The target was the large ribosomal subunit protein uL11m from Sar. Its binding site spanned several helices, neighboring loops and a patch of strands.

Target sequence: MSVKGVVRLRVLAGKAAPSPAIGQALGPLGVNMMEFCKSFNDRTSQFTPGIPIPVQLTAMNDRTFTYATKTPPTTWFLKKAAQVSAGSELAGQKEVGSVTLRHVYEIAKVKQQDELLDYIELESLCKSIIGTARSMGLKVVDK

Starting design, an 86-residue minibinder: SIEEEVLKAILIIIKIVVDGRSKGFTISKRILSLLAKLVVKYRELVKEAKKSGNEEYYENEFGIIEDDLDDLNLLLRAEINKQKSQ

Co-folded model of the target and the binder:
Amino acid sequence: MSVKGVVRLRVLAGKAAPSPAIGQALGPLGVNMMEFCKSFNDRTSQFTPGIPIPVQLTAMNDRTFTYATKTPPTTWFLKKAAQVSAGSELAGQKEVGSVTLRHVYEIAKVKQQDELLDYIELESLCKSIIGTARSMGLKVVDK
Amino acid sequence: SIEEEVLKAILIIIKIVVDGRSKGFTISKRILSLLAKLVVKYRELVKEAKKSGNEEYYENEFGIIEDDLDDLNLLLRAEINKQKSQ
């Protein structure tokens, strides 16, 4: 069987439901939208509802599909840790909030689960996340 | 807006690449290829969003690009940081 198509979505954990975005992505592939939503919600039931989960869905010509999920974006984690709805517009000029090295470590452990990032040593990934935090205007504190 | 946040993310990554090269660091073909693909995808999406009234769909597509740029940022910084320690 050959691949009919691959589509990417950002879906909220536990809250997948038919929507214009999901319908427009899955409709042309012949994927059962309700089947996907139910599977995704069951699979993500262990997470806090509403967390944005990147999804890559592969549809097959026989109307079956598979999908892989990735961990939430680093910037989402950093915003949550800093309790800030958005980063600074002028990164490095004003600090909007702060995150601790403990936050950075926990985020790195989660992000390291992604296949794309799993070869990066934890310390190196922490340094990358610190860089991202500073680009957002967040202060990184040692607590 | 999500469109503006994606542009900011692209510009940050470009700055990291330019600064890294000016300091003599090597930026892998993998990183440069990923960046080029995302910039092209972003520009095409901006054009499509202007033609269409389906804002909810395009916010999702911009979000997907934002997620990929987030990963690219981590990879790029990791590559540069490894060279600093050598």
């Amino acid at each position: 069987m050959s691949v009919k198509g691959v589509v990417r979505l950002r879906v909220l954990a536990g809250k997948a439901a038919p929507s214009p975005a999901i319908g427009q992505a899955l409709g042309p592939l012949g994927v059962n939208m309700m089947e996907f939503c139910k599977s995704f919600n069951d699979r993500t039931s262990q997470f806090t509802p509403g967390i944005p989960i990147p999804v890559q869905l592969t549809a097959m010509n026989d109307r079956t599909f598979t999908y892989a999920t990735k961990t939430p974006p680093t910037t989402w984690f950093l915003k949550k840790a800093a309790q800030v709805s958005a980063g600074s517009e002028l990164a490095g000029q004003k600090e909007v909030g702060s995150v601790t090295l403990r936050h950075v470590y926990e985020i790195a452990k989660v992000k390291q689960q992604d296949e794309l990032l799993d070869y990066i040593e934890l310390e190196s990934l922490c340094k990358s996340i610190i860089g991202t935090a500073r680009s957002m205007g967040l202060k990184v504190v040692d607590k | 807006s999500i469109e503006e946040e994606v542009l900011k993310a692209i510009l940050i990554i470009i700055k990291i690449v330019v600064d890294g090269r000016s300091k003599g660091f090597t930026i892998s073909k993998r990183i440069l290829s990923l960046l080029a693909k995302l910039v092209v995808k972003y520009r095409e999406l901006v054009k499509e969003a202007k033609k269409s009234g389906n804002e909810e769909y395009y916010e999702n597509e911009f979000g997907i690009i934002e997620d990929d740029l987030d990963d690219l940022n981590l990879l790029l910084r990791a590559e540069i940081n490894k060279q600093k320690s050598q």

Nothing was measured in a lab: structures and outcomes alike were computed. Each candidate was built on the best design so far and compared with it, and changes were carried forward only where stated.

The first candidate changed arginine 77 to glutamate in the binder's third helix. The arginine had rested against target Ser128 and Gly131, hydrogen bonding to Ser135 and the Gly131 backbone. The change was predicted to be damaging. Glutamate kept only the Ser128 contact, probably because it was shorter and could not donate those bonds.

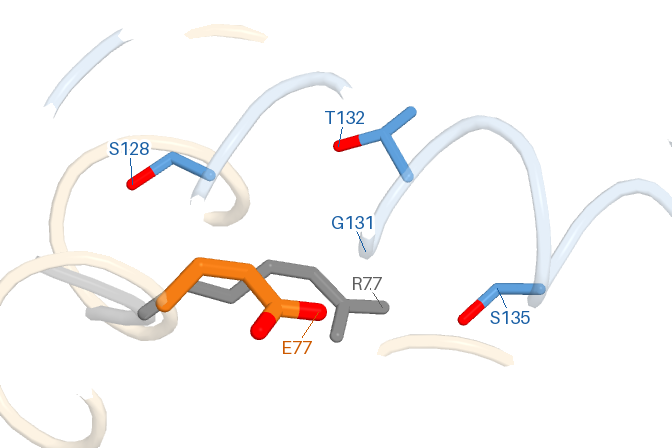
Arginine 77 to glutamate, with the old side chain gray, the new one orange, and target Ser128, Gly131, Thr132 and Ser135 blue. Only one of the repeated predictions is pictured each time, with dashes for its possible hydrogen bonds; the text follows the consensus of the predictions, so the two can differ.

Next came lysine 8 to aspartate, at a first-helix position with no lasting target contact. This candidate scored level with the starting design. Aspartate found no partner either, which may explain why reversing the charge mattered little.

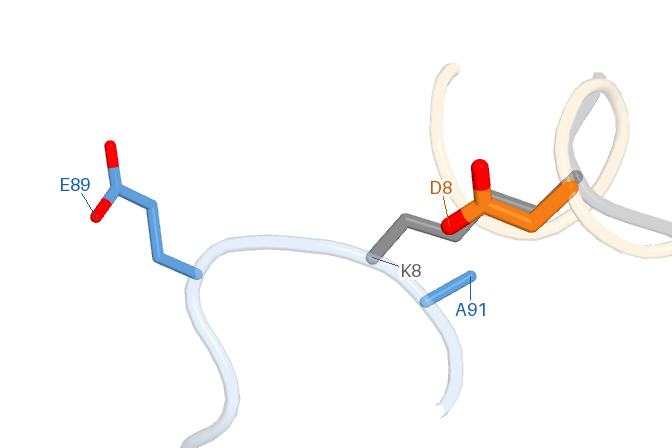
Lysine 8 to aspartate, with target Glu89 and Ala91.

One candidate combined isoleucine 64 to glutamate, aspartate 67 to tryptophan and leucine 75 to phenylalanine, all in the third helix. Ile64 had touched target Arg8, Asp67 had paired with target Arg10 and touched Pro54, and Leu75 had lain against target Leu116, Leu117 and Tyr119. It scored far below the starting design. Glu64 only grazed Arg8, Phe75 lost Tyr119, and Trp67 met Arg10 without a salt bridge. Losing that charge pair was a plausible cause, though no change was isolated.

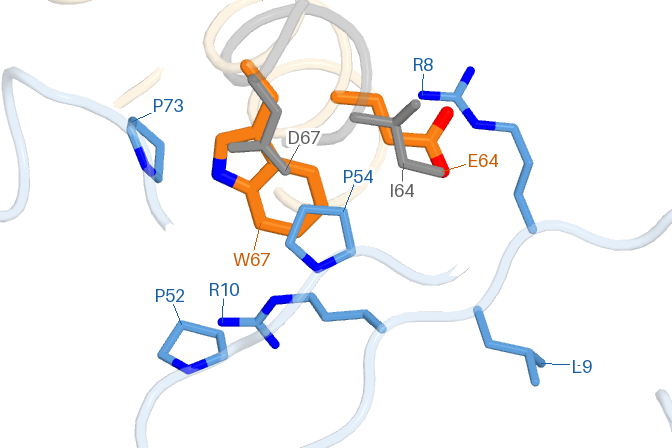
Aspartate 67 to tryptophan and isoleucine 64 to glutamate, with target Arg8, Arg10, Pro54 and Pro73.

Aspartate 70 to glutamate lengthened a third-helix residue that had nestled against target Pro73 and Thr74, hydrogen bonding to Thr74 and the backbones of Thr74 and Thr75. The predicted damage was large. Glutamate made the same contacts, so these did not explain the result; perhaps its extra carbon strained the fit.

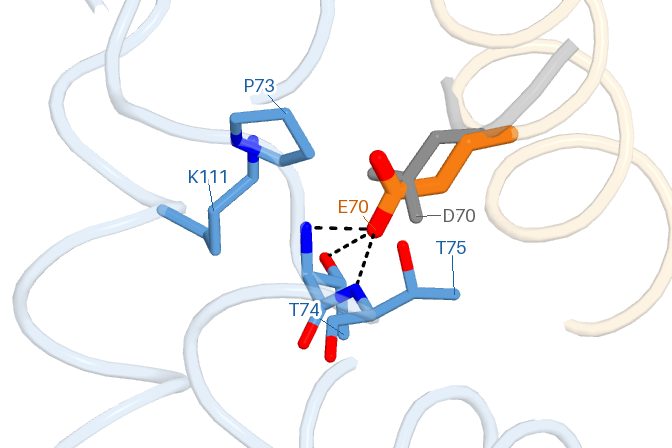
Aspartate 70 to glutamate, with target Pro73, Thr74, Thr75 and Lys111.

In the second helix, arginine 30 to lysine altered a hydrogen-bonding partner of target Tyr119. The change was predicted to be tolerated. Lysine held no lasting contact, suggesting that the bond was dispensable.

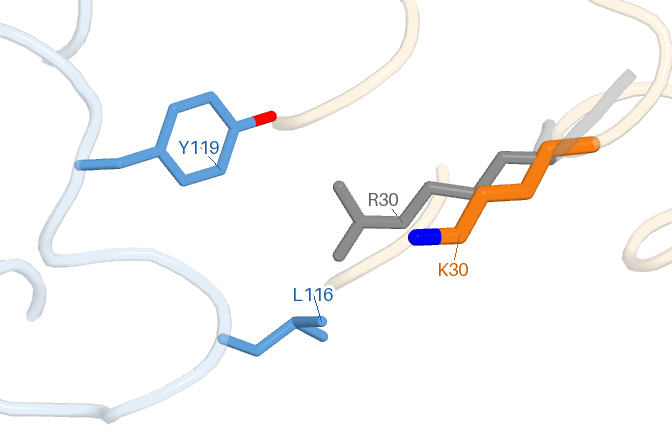
Arginine 30 to lysine, with target Leu116 and Tyr119.

Glutamate 66 to serine replaced a third-helix residue that formed a salt bridge with target Arg10. The candidate scored about the same as the starting design. Serine lost the bridge, but binder Asp67 also paired with Arg10 and may have sufficed.

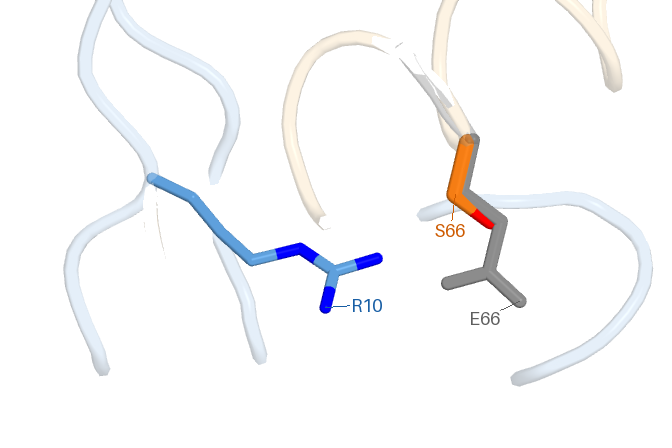
Glutamate 66 to serine, with target Arg10.

Farther along that helix came alanine 78 to asparagine. The alanine had touched target Ile120 and bonded through its backbone to Ser128. This candidate scored above the starting design and became the best design so far. Asparagine kept both contacts, while binder Asn73 gained a hydrogen bond to target Thr132 and binder Asp71 lost its salt bridge to target Lys111. The larger side chain may have subtly reseated the helix.

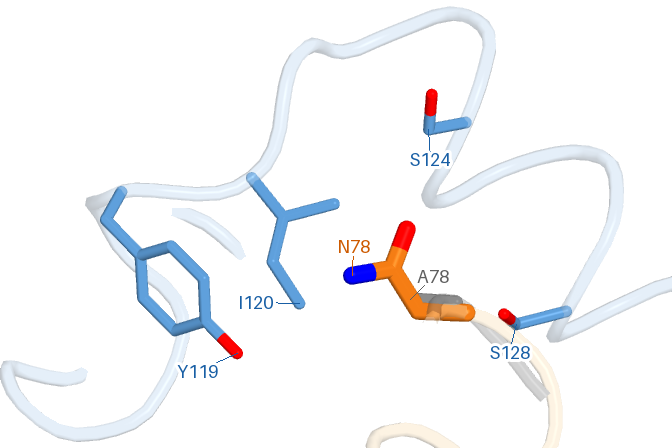
Alanine 78 to asparagine, with target Ile120, Ser124 and Ser128.

Tyrosine 57 to aspartate replaced a ring, early in the third helix, that leaned on target Ala21 and Gln24. The prediction was essentially unchanged. Aspartate merely brushed Gln24, so the ring's packing apparently added little.

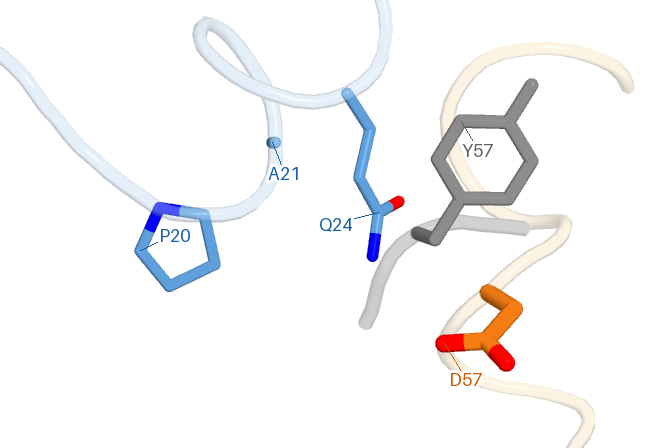
Tyrosine 57 to aspartate, with target Pro20, Ala21 and Gln24.

Aspartate 70 to phenylalanine put a ring in place of the carboxylate bonded to target Thr74 and Thr75. It scored below the best design so far. The ring reached target Thr75, Thr132 and Met136 but made no hydrogen bonds, and binder Gly63 and Glu66 lost their links to target Arg10. Nonpolar packing seemed a poor substitute for the polar fit.

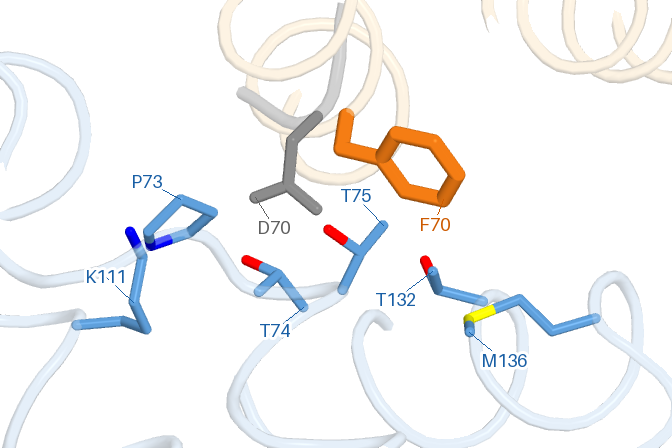
Aspartate 70 to phenylalanine, with target Thr74, Thr75, Thr132 and Met136.

Glutamate 56 to isoleucine, asparagine 60 to glutamine and leucine 75 to lysine came together in the third helix. Glu56 had skimmed target Pro20 and Ala21, Asn60 had touched Ala21 and bonded to the target's Arg10 backbone, and Leu75 had covered target Leu116, Leu117 and Tyr119. The set was predicted to be tolerated. Ile56 had no stable partner, Gln60 kept the bond and met target Leu9, and Lys75 still touched both leucines, probably through its hydrocarbon stem.

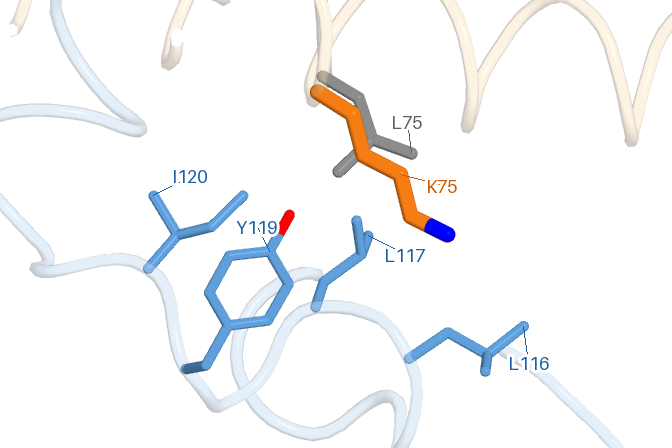
Leucine 75 to lysine, with target Leu116, Leu117 and Tyr119.

Another candidate joined isoleucine 64 to aspartate, aspartate 71 to glutamate and leucine 75 to glutamate. Ile64 had touched target Arg8 and Leu9, Asp71 had paired with target Lys70 near Asp114 and Leu116, and Leu75 had occupied its nonpolar patch. Together they were predicted to be damaging. Asp64 kept only Arg8, Glu71 retained the old contacts, and Glu75 traded its packing for a hydrogen bond to target Tyr119. Lost packing or added negative charge may have been responsible.

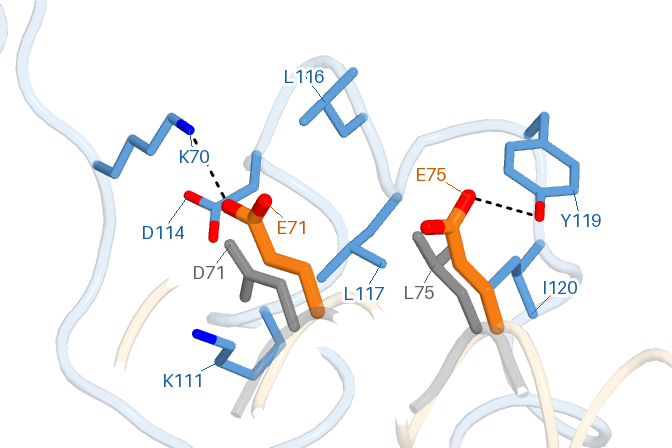
Aspartate 71 to glutamate and leucine 75 to glutamate, with target Lys70, Asp114, Leu116 and Tyr119.

Aspartate 71 to glutamine neutralized the third-helix residue that bridged to target Lys70, touched Leu116 and lay near Asp114. The change was predicted to be advantageous and was carried forward. Glutamine touched those residues only lightly, while binder Asp70 gained a salt bridge to target Lys111 and lost its Thr75 bond. Relief from repulsion by Asp114 plausibly outweighed the lost pairing with Lys70.

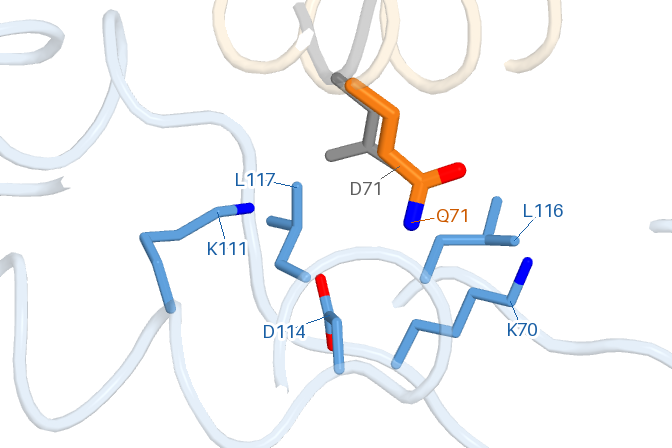
Aspartate 71 to glutamine, with target Lys70, Lys111, Asp114 and Leu116.

Asparagine 60 to methionine, aspartate 70 to valine and leucine 75 to serine followed as a set. On the target, Asn60 had bonded to the Arg10 backbone, Asp70 had engaged Pro73, Thr74 and Lys111, and Leu75 had touched Leu117 and Tyr119. The candidate scored far below the best design so far. Met60 touched only target Leu9 and Val70 only Thr74, while Ser75 scarcely reached Tyr119. Earlier results made the loss of Asp70 the likeliest cause, although all three could have contributed.

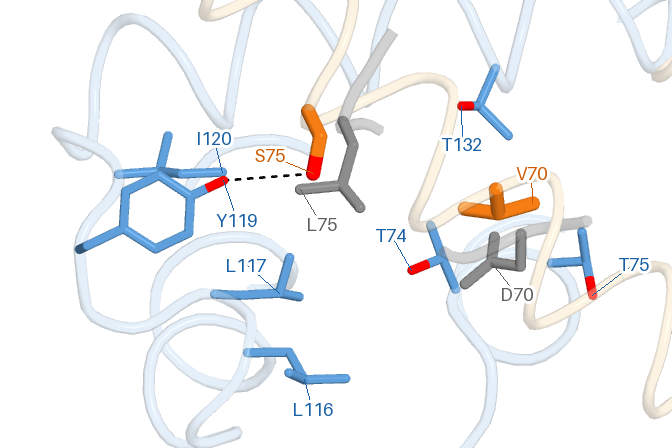
Aspartate 70 to valine and leucine 75 to serine, with target Thr74, Thr75, Leu117 and Tyr119.

Leucine 75 to glutamine, on its own, replaced the side chain lying against target Leu117 and Tyr119. It scored on a par with the best design so far. Glutamine hydrogen bonded to the target's Leu116 backbone, perhaps offsetting the lost packing.

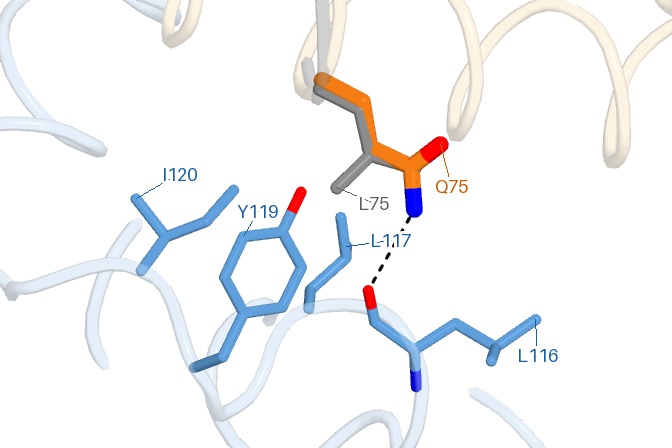
Leucine 75 to glutamine, with target Leu116, Leu117 and Tyr119.

The next candidate combined asparagine 54 to aspartate, asparagine 73 to aspartate and leucine 75 to isoleucine. Asn54, in a loop, had grazed target Gln24, Asn73 had bonded to target Thr132, and Leu75 had met target Leu117 and Tyr119. These changes were predicted to be tolerated. Both aspartates preserved the old contacts and Ile75 kept Leu117, consistent with their similar sizes.

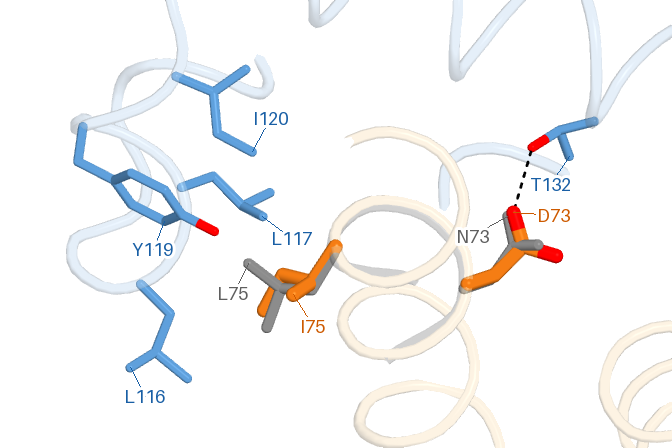
Leucine 75 to isoleucine and asparagine 73 to aspartate, with target Leu117, Tyr119 and Thr132.

Leucine 34 to glutamate added charge at a second-helix position without a regular target partner. The candidate scored much like the best design so far. Glutamate also stayed clear of the target, the likely reason.

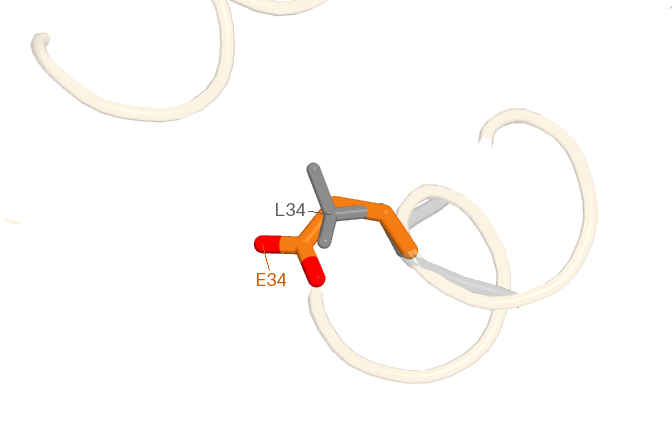
Leucine 34 to glutamate, with no target residue near enough to draw.

Alanine 9 to tyrosine in the first helix came with phenylalanine 25 to tyrosine in a loop and glycine 63 to leucine in the third helix. Only Gly63 had held a steady contact, a bond from its backbone to target Arg10. The trio scored above the best design so far and was kept. Tyr9 reached target Thr75, Leu63 retained the bond while settling against Arg10, and Tyr25 remained without a partner. Added packing probably helped, as might leucine's greater preference for helices, but no single change could be credited.

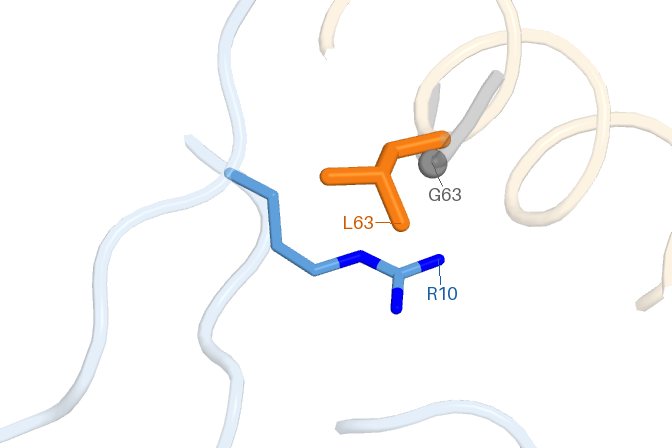
Glycine 63 to leucine, with target Arg10.

Glutamate 4 to lysine reversed a first-helix charge that had no persistent target contact. The change was predicted to be neutral, presumably because lysine did not engage the target either.

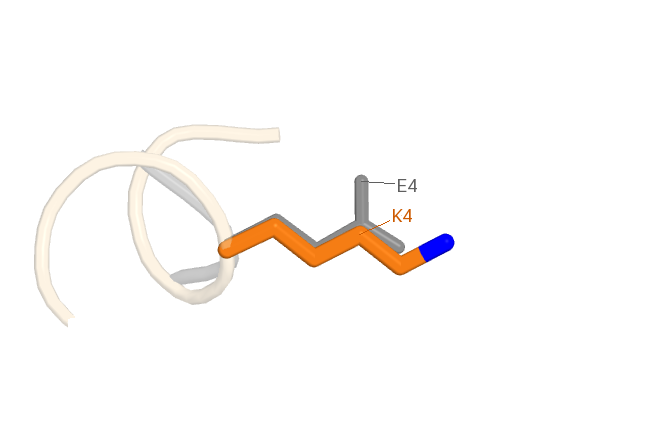
Glutamate 4 to lysine, with no target residue near enough to draw.

The best design overall carried alanine 9 to tyrosine, phenylalanine 25 to tyrosine, glycine 63 to leucine, aspartate 71 to glutamine and alanine 78 to asparagine. It scored far above the start, and its interface was predicted with confidence.

Final sequence: SIEEEVLKYILIIIKIVVDGRSKGYTISKRILSLLAKLVVKYRELVKEAKKSGNEEYYENEFLIIEDDLDQLNLLLRNEINKQKSQ

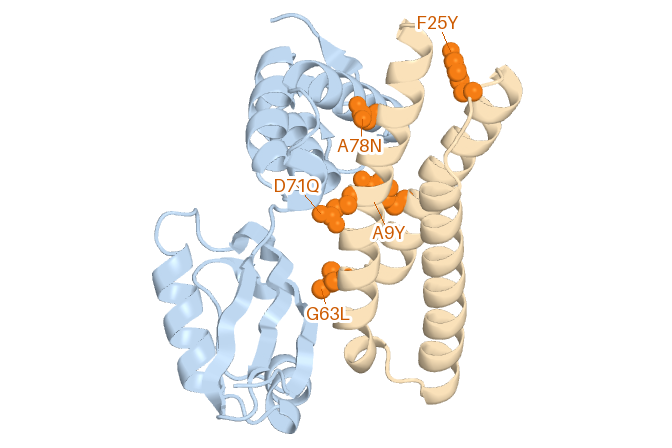
The final complex, with the target pale blue, the binder pale orange and the changed side chains as orange spheres.

The predictions favored an interface carried by the binder's third helix. They preferred aspartate at 70, against target Thr74 and Lys111, and arginine at 77, bonding to target Gly131, Thr132 and Ser135. Neutral glutamine suited position 71 near target Asp114, and asparagine suited 78. Binder Asp67 and Asp68 paired with target Arg10 and Arg8, and binder Leu74 lay against target Leu117 and Leu125, though none of these three was tested alone. Larger side chains at 9, 25 and 63 were favored as a group, while 75 accepted several substitutes and 30, 57 and 66 could give up contacts. The predictions argued against lengthening Asp70 or making it nonpolar, against acids at 71 or 77 and, less certainly, against acids at 64 or a bulky ring at 67.